A phenylalanine on a helix of the target, the phage XkdN-like protein from Lachnospiraceae, was the landmark of this binding site. The site also took in a helical stretch of threonine, alanine and isoleucine, and loops bearing acidic side chains. The binder was a helical minibinder of 69 residues.

Target sequence: MNLAEKLMKLDRDKLKEIPTGEIEIKRLSEMIGEPFIVKCKALPGARYTEITAGIIGQDGEADFSKVYYVNTLLVTEGVVEPDLGDKTVQKHFSCASPKELAEMLFYGGDMQKVADLITVLSGYGDESEKKIKN

Starting binder sequence: SAAAYIAKFLIQLLLNLIRSGDDERYRRAARRLLDKVEREFADDPEIQDYVREAREAVANGGKYNLPLD

Backbone model:
């Protein structure tokens, strides 16, 4: 059986499934008294690359000040639950956008933790996880 | 240190970019950042080992040369 014939065994809907994952934000779980679970999805590779290329500044160097911005974009586009676009929730926290709501919910290092899950789901995490530990 | 951790995170993002497509801009940014980390943490042997391995990965299309057990 050639590769094309093997591919035709796949259901089109199965092939279109986007990887998803969950992460508990323990700080928020403690505040509300029950598990606060964030559900994330993968980003298409082209979109992930477009967002992460933003760490390179106009001078061609990696810009530390862009790390938070890049992670915030990954989170804004990759989080499925909670719905960061829910305007009732935004108004409750005096936020005007999904980005501002993400910044409110994922304080400090929580933003990076959620962005890291989205990176893994998008197919970039396995090698990086082993080298970042230190 | 927080500075070293952030620098390693940036280097990993640049390696991801290099793996996603061949663009000298990404390689140059990674090499420049590694040069800065090498100088700033000259007396930290663990960071110097990291820099050496990361330079090899930059040269190898964003992939490390040795198994990551």
């Amino acid at each position: 059986m050639n590769l094309a014939e093997k591919l035709m065994k796949l259901d089109r809907d199965k092939l279109k499934e986007i990887p998803t994952g969950e992460i508990e934000i323990k700080r928020l779980s403690e505040m509300i008294g029950e598990p606060f679970i964030v559900k994330c999805k993968a980003l298409p590779g082209a979109r992930y690359t477009e967002i992460t290329a933003g760490i390179i500044g106009q001078d061609g160097e990696a810009d530390f000040s862009k790390v938070y911005y890049v992670n915030t974009l990954l989170v804004t586009e990759g989080v499925v639950e909670p719905d960061l676009g829910d305007k009732t929730v935004q108004k409750h926290f005096s936020c005007a956008s999904p980005k501002e709501l993400a910044e409110m919910l994922f304080y400090g290092g929580d933003m990076q933790k959620v962005a890291d899950l989205i990176t893994v789901l998008s197919g970039y995490g396995d090698e990086s996880e082993k080298k970042i530990k230190n | 240190s927080a500075a070293a951790y952030i620098a390693k995170f940036l280097i990993q993002l640049l390696l991801n970019l290099i793996r996603s497509g061949d663009d000298e801009r990404y390689r140059r940014a990674a090499r420049r950042l590694l040069d800065k980390v090498e100088r700033e943490f000259a007396d930290d042997p663990e960071i110097q080992d990291y820099v050496r391995e990361a330079r090899e990965a930059v040269a190898n299309g964003g992939k490390y040369n040795l198994p990551l057990d």

Every structure here was predicted by computer, and every outcome was calculated from its interface rather than measured.

At the start, binder helix 1 lay across target Phe64, Ile55, Thr52 and Tyr124, while helix 2 met target Ile56 and Glu61. Each variant changed the binder and was compared with the working design, the best one up to that point.

## Variant 1: positions 19 and 53

The changes p.Arg19Lys and p.Glu53Asp left predicted affinity about the same. On helix 1, Arg19 had hydrogen-bonded to the backbone of target Tyr124, whereas lysine only grazed target Gly125 and Glu127. On helix 3, the shorter Asp53 lost the salt bridge to target Lys131. Neither polar link seemed essential, and the starting sequence remained the working design.

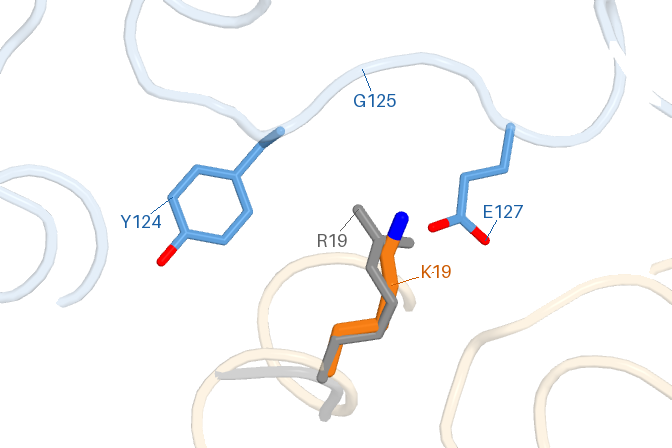
The change p.Arg19Lys near target Tyr124, Gly125 and Glu127, with the old side chain gray, the new one orange and target residues blue. These views use one predicted model apiece and draw its polar contacts as dashes; some don't hold up in repeat predictions, and the text doesn't count them.

## Variant 2: positions 29 and 32

With p.Ala29Phe and p.Arg32Asn, both on helix 2, the design ranked worse. Ala29 had rested against target Ile56, and Arg32 had formed a salt bridge with target Glu61. The variant could not be placed reliably on the target, so crowding by the ring and loss of the charge pair were only possible explanations.

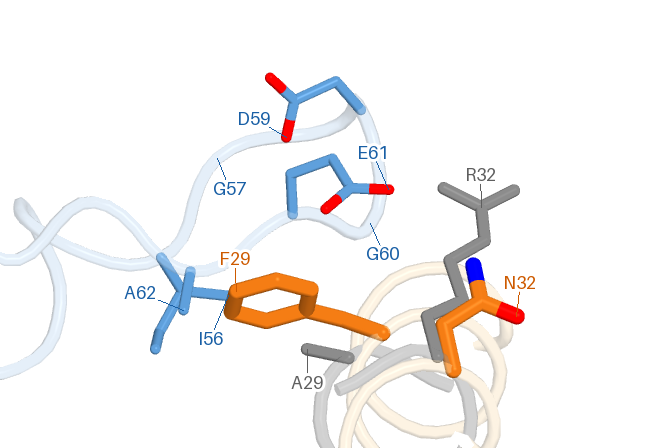
The changes p.Ala29Phe and p.Arg32Asn beside target Ile56, Asp59 and Glu61.

## Variant 3: positions 32 and 36

The pair p.Arg32Tyr and p.Lys36Asn was predicted to bind worse. Both original helix 2 residues had made salt bridges to target Glu61, and both replacements were neutral. Stripping positive charge from beside that acid may have hurt, but the modelled arrangement was too uncertain to show new contacts.

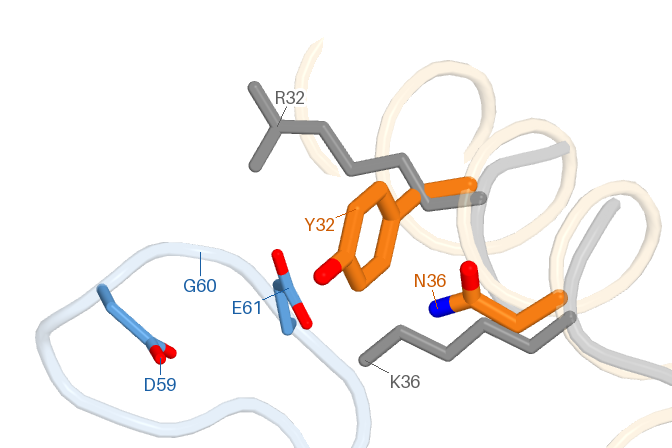
The changes p.Arg32Tyr and p.Lys36Asn, overlaid on the earlier pose, with target Asp59, Gly60 and Glu61.

## Variant 4: position 19

The modelled interaction got stronger with p.Arg19His. Histidine packed against target Tyr124, replacing arginine's hydrogen bond to that residue's backbone. Elsewhere on helix 1, Asn16 gained a hydrogen bond to the backbone of target Gly125, Leu13 reached target Val67, and Leu10 traded target Ile55 and Val67 for Ala62. The compact ring may have let the helix settle more favorably. This became the working design.

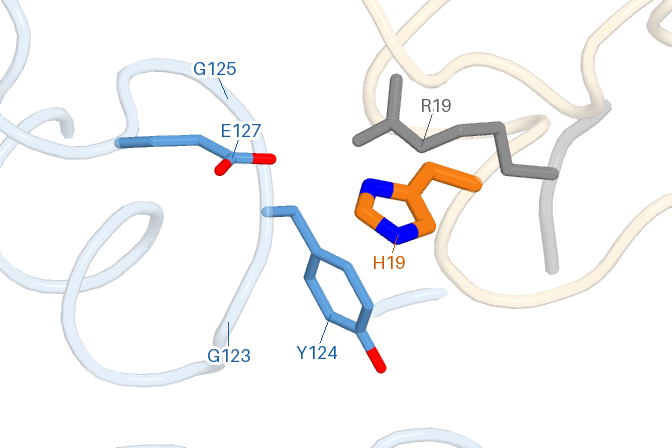
The change p.Arg19His beside target Gly123, Tyr124, Gly125 and Glu127.

## Variant 5: positions 10 and 33

Together, p.Leu10Arg and p.Leu33Tyr made predicted affinity far higher. On helix 1, Leu10 had touched target Ala62 and Phe64, and arginine kept the Phe64 contact. Although its tip is charged, arginine has a long hydrocarbon stem and a flat head that can lie against a ring. On helix 2, Leu33 had by then no stable contact, whereas Tyr33 reached target Phe64.

The binder also shifted: its Leu14 moved from target Ile56 to Phe64, its Ile6 left Phe64, and its Leu13 left target Val67. Better packing around the phenylalanine was a plausible cause, though the credit could not be divided. Both changes were carried forward.

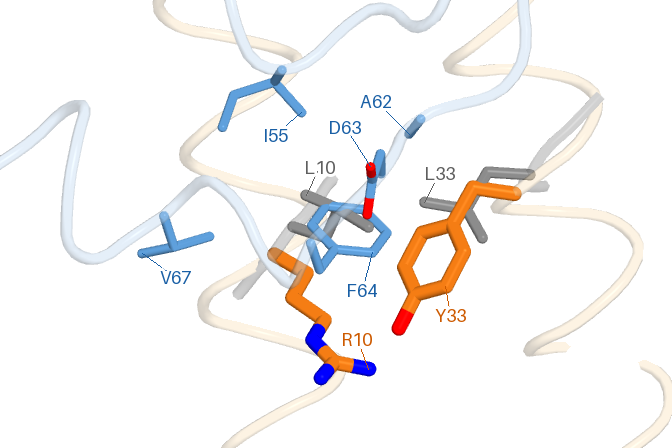
The changes p.Leu10Arg and p.Leu33Tyr around target Ile55, Ala62, Phe64 and Val67.

## Variant 6: positions 64 and 65

A variant carrying p.Tyr64His and p.Asn65Asp was inferior by the score. In the binder's terminal loop, Tyr64 had lain against target Gly125 and Asp126 and hydrogen-bonded to the backbone of Asp126 and Glu127. Histidine kept only the Gly125 contact. Binder Asp65 lost asparagine's hydrogen bond to target Ser128 and put a negative charge near target Asp126, which may have added repulsion.

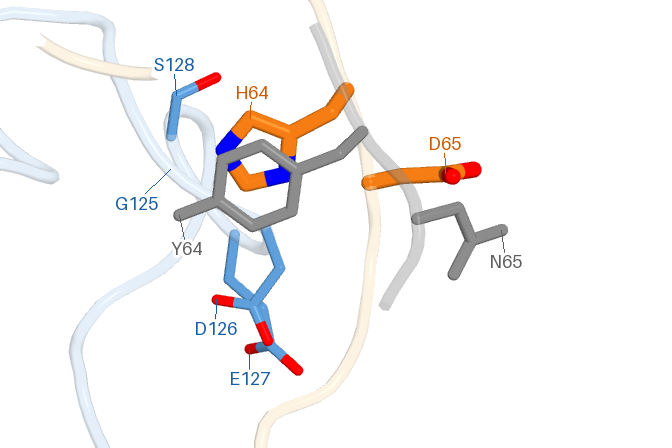
The changes p.Tyr64His and p.Asn65Asp along target Gly125 to Ser128.

## Variant 7: position 10

Predicted affinity was lower after p.Arg10Val. Valine still touched target Phe64, but binder Leu14 and Tyr33 no longer did, and the backbone of binder Gly21 lost its hydrogen bond to target Thr49. Renewed contacts from binder Tyr5, Ile6 and Leu13 did not compensate. The long arginine seemed to support the surrounding packing in a way that short, branched valine could not.

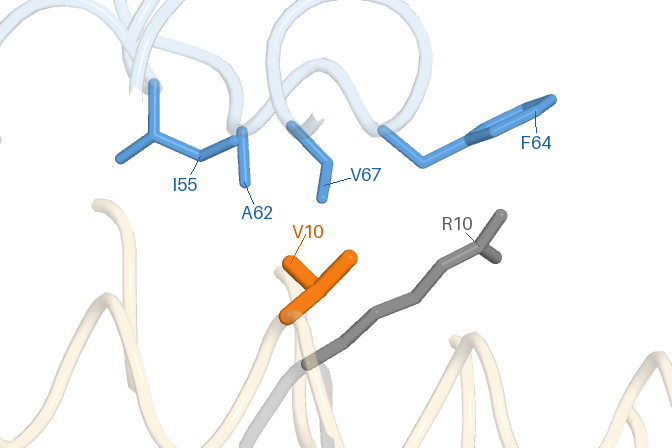
The change p.Arg10Val with target Ile55, Ala62, Phe64 and Val67.

## Variant 8: positions 19 and 65

Introducing p.His19Tyr and p.Asn65Phe weakened the modelled interaction. Binder Tyr19 met target Tyr124, as histidine had. In the binder's loop, Phe65 exchanged a hydrogen bond to target Ser128 for packing against Gly125, Asp126 and Lys131. A nonpolar ring may have suited that polar surface poorly, but either change could have been responsible.

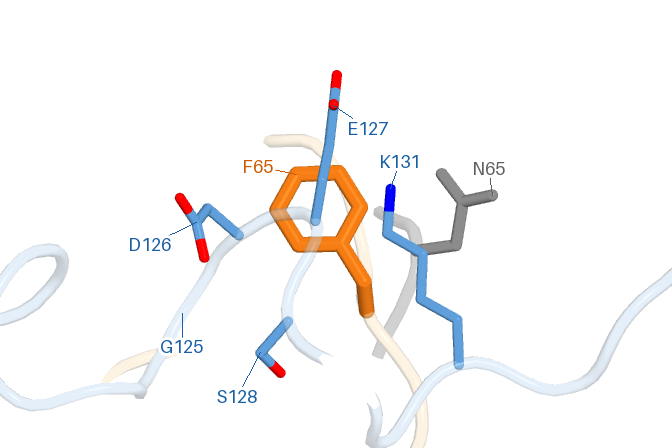
The change p.Asn65Phe near target Gly125, Asp126, Ser128 and Lys131.

## Variant 9: positions 16 and 17

With p.Asn16Tyr and p.Leu17Val on helix 1, the design ranked far worse. Tyr16 touched target Thr119, Tyr124 and Gly125 but lacked asparagine's hydrogen bond to the Gly125 backbone. Leu17 had spanned target Thr49, Thr52, Ala53 and Ile56, while the shorter valine reached only Thr52 and Ala53. Both losses could have contributed, and new contacts with target Ile56 and Asp59 from elsewhere in the binder did not offset them.

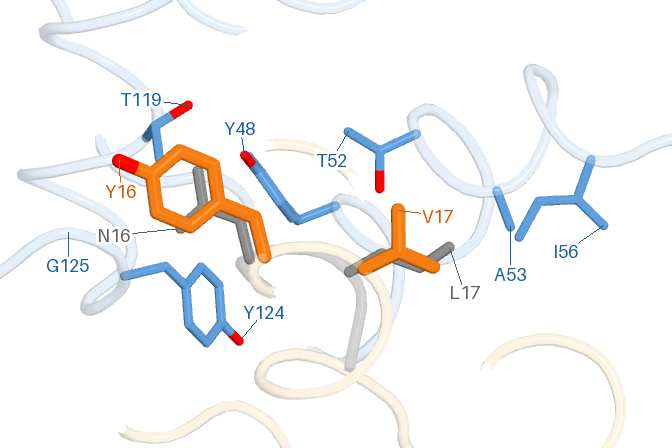
The changes p.Asn16Tyr and p.Leu17Val among target Thr52, Ala53, Ile56, Tyr124 and Gly125.

## Variant 10: positions 21 and 66

The loop changes p.Gly21Leu and p.Leu66Asn gave a design predicted to bind worse. Leu21 leaned on target Thr49, but the backbone hydrogen bonds from binder positions 20 and 21 to that threonine disappeared. Position 66 likewise lost its backbone hydrogen bond to target Asp126. Side chains influence the shape a loop adopts, which may explain why main-chain bonds suffered.

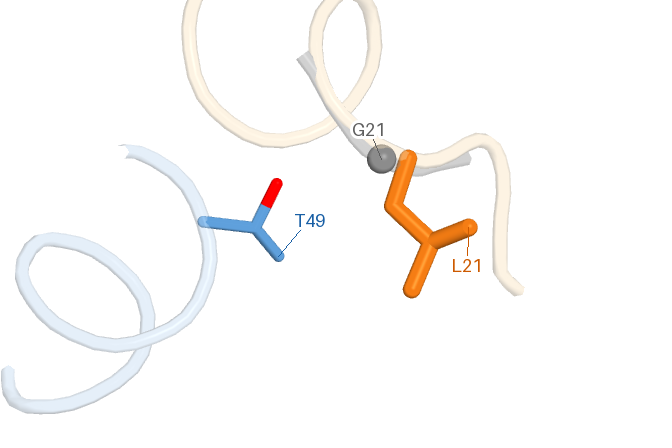
The change p.Gly21Leu next to target Thr49.

## Variant 11: position 17

On its own, p.Leu17Asn made the modelled interaction far weaker. Asparagine touched and hydrogen-bonded to target Thr52, but gave up leucine's packing against target Thr49, Ala53 and Ile56. Since the side chains are similar in size, this patch appeared to need nonpolar surface, for which a new hydrogen bond was a poor substitute.

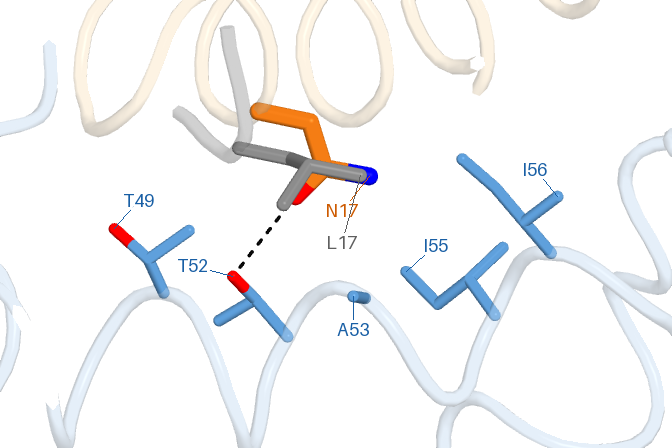
The change p.Leu17Asn facing target Thr49, Thr52, Ala53 and Ile56.

## Variant 12: positions 20 and 29

The combination of p.Ser20Phe and p.Ala29Asp was far inferior by the score. At the end of helix 1, Ser20 had nestled against target Tyr48 and Tyr124 while hydrogen-bonding to Thr49. On helix 2, Ala29 had lightly brushed target Ile56, Gly60 and Ala62. No dependable arrangement emerged for the variant. Phenylalanine may have been too large, or aspartate unwelcome near an acidic loop.

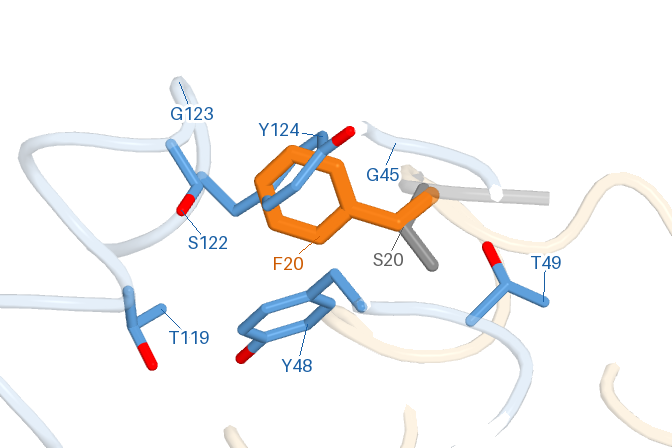
The change p.Ser20Phe, superimposed on the earlier pose, with target Tyr48, Thr49 and Tyr124.

## Variant 13: position 64

Tried alone, p.Tyr64His ranked worse. The binder's histidine only skimmed target Gly125, and tyrosine's packing and hydrogen bonds along the target loop were gone. The smaller ring probably lacked the reach. This change was therefore costly even without its partner from variant 6.

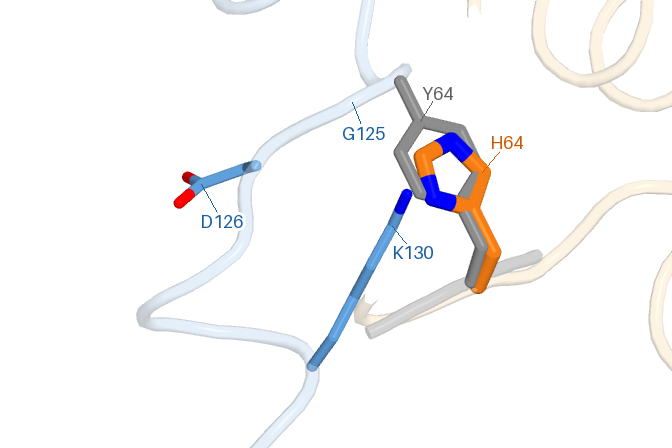
The change p.Tyr64His near target Gly125, Asp126 and Lys130.

## Variant 14: positions 9 and 14

Predicted affinity was higher with p.Phe9Arg and p.Leu14Met, both on helix 1. Phe9 had touched target Val67 and Gln112. Arginine kept the Gln112 contact and added a salt bridge to target Asp116. Met14 met target Ala62 and Phe64 just as leucine had, and binder Lys63 gained contact with target Glu127. The new charge pair was the most visible explanation, but neither change was tested alone. Both entered the working design.

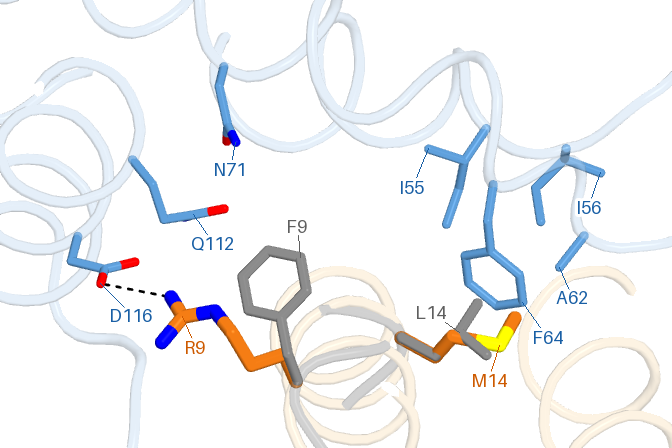
The changes p.Phe9Arg and p.Leu14Met with target Ala62, Phe64, Gln112 and Asp116.

## Variant 15: position 66

The modelled interaction got weaker with p.Leu66Ile. The backbone of Leu66 had hydrogen-bonded to target Asp126, whereas isoleucine made no lasting contact. Binder Tyr64 also lost its hold on Asp126, and binder Lys63 left target Glu127. Isoleucine branches closer to the backbone than leucine, which may have reshaped the terminal loop.

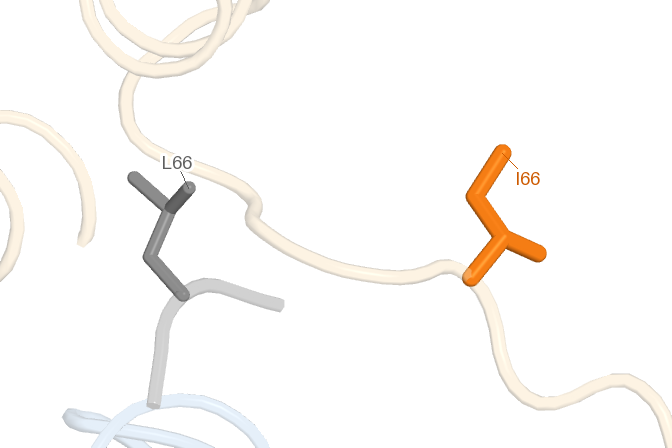
The change p.Leu66Ile, with the old binder laid onto the new pose and no target residue near enough to draw.

## Variant 16: position 32

By itself, p.Arg32Tyr left the ranking essentially unchanged and was not kept. Tyrosine packed against target Glu61 in place of arginine's salt bridge, apparently an even trade. This cast suspicion on p.Lys36Asn, or on the combined loss of charge, in variant 3, although the working design had changed since then.

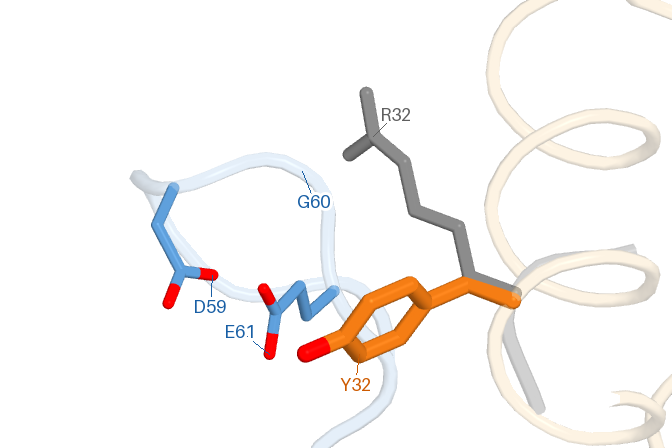
The change p.Arg32Tyr beside target Asp59, Gly60 and Glu61.

## Variant 17: positions 20 and 65

A design with p.Ser20Gly and p.Asn65Gln was predicted to bind far worse. Gly20 retained the backbone hydrogen bond to target Thr49 but lost serine's side-chain bond and its packing against target Tyr48 and Tyr124. Binder Asn65 had by then only glancing contacts, while Gln65 lay against target Gly125 and Asp126 and bonded to the Gly125 backbone. Binder Asn16, Lys63 and Tyr64 all lost some packing. The missing serine was a plausible cause, though glutamine may also have disturbed the loop.

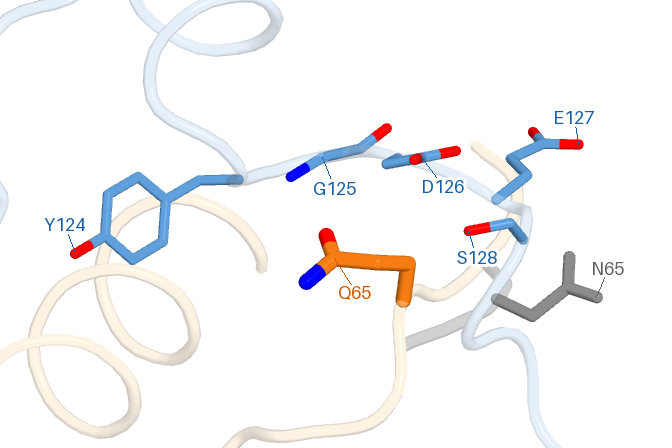
The change p.Asn65Gln along target Tyr124 to Ser128.

## Variant 18: positions 13 and 67

Predicted affinity stayed about level with p.Leu13Met and p.Pro67Ser. On helix 1, Met13 kept leucine's contact with target Ile55 and extended to target Thr52, Val67 and Val70. Binder Ser67, like proline, hardly met the target. The contacts did not explain why broader packing brought no gain, and neither change was kept.

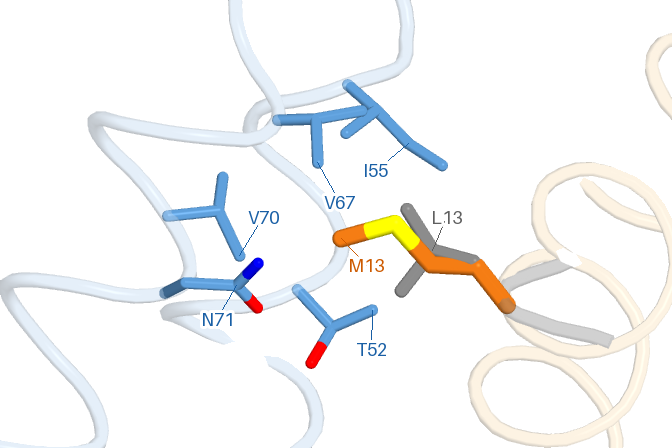
The change p.Leu13Met among target Thr52, Ile55, Val67 and Val70.

## The final design and the target's preferences

The best design overall was variant 14, which ranked far better than the start and had a confidently predicted interface. It carried p.Phe9Arg, p.Leu10Arg, p.Leu14Met, p.Arg19His and p.Leu33Tyr.

Final binder sequence: SAAAYIAKRRIQLMLNLIHSGDDERYRRAARRYLDKVEREFADDPEIQDYVREAREAVANGGKYNLPLD

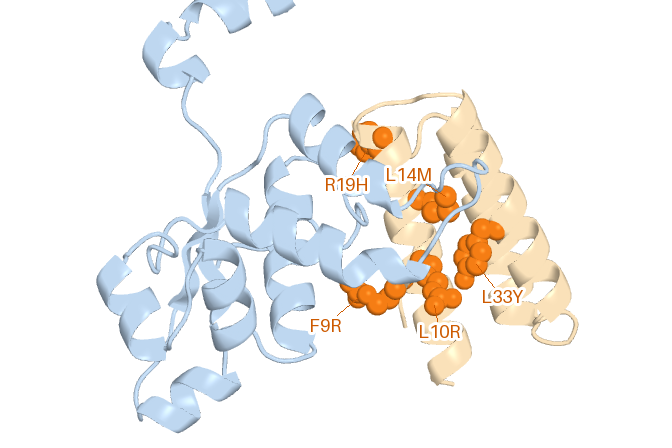
The whole final complex, with the target pale blue, the binder pale orange and side chains that differ from the start as orange spheres.

The predictions favored long or aromatic side chains around target Phe64, supplied by binder Arg10, Met14 and Tyr33, along with a positive Arg9 facing target Asp116. These arrived in pairs, so their individual shares remained uncertain. Further along helix 1, the predictions favored nonpolar Leu17 against the target helix and compact His19 against target Tyr124. Paired changes also suggested keeping hydrogen-bonding Asn16, small polar Ser20 and flexible Gly21. In the binder's terminal loop, Tyr64 and Leu66 were preferred for holding the target loop around Asp126.

Binder positions 13 and 32 tolerated methionine and tyrosine, respectively. The predictions argued against a polar residue at binder position 17, valine at 10, histidine at 64 and isoleucine at 66. Less directly, they also disfavored shortening Leu17, enlarging or removing the Ser20 side chain, placing bulk or negative charge at binder position 29, and removing both positive charges opposite target Glu61.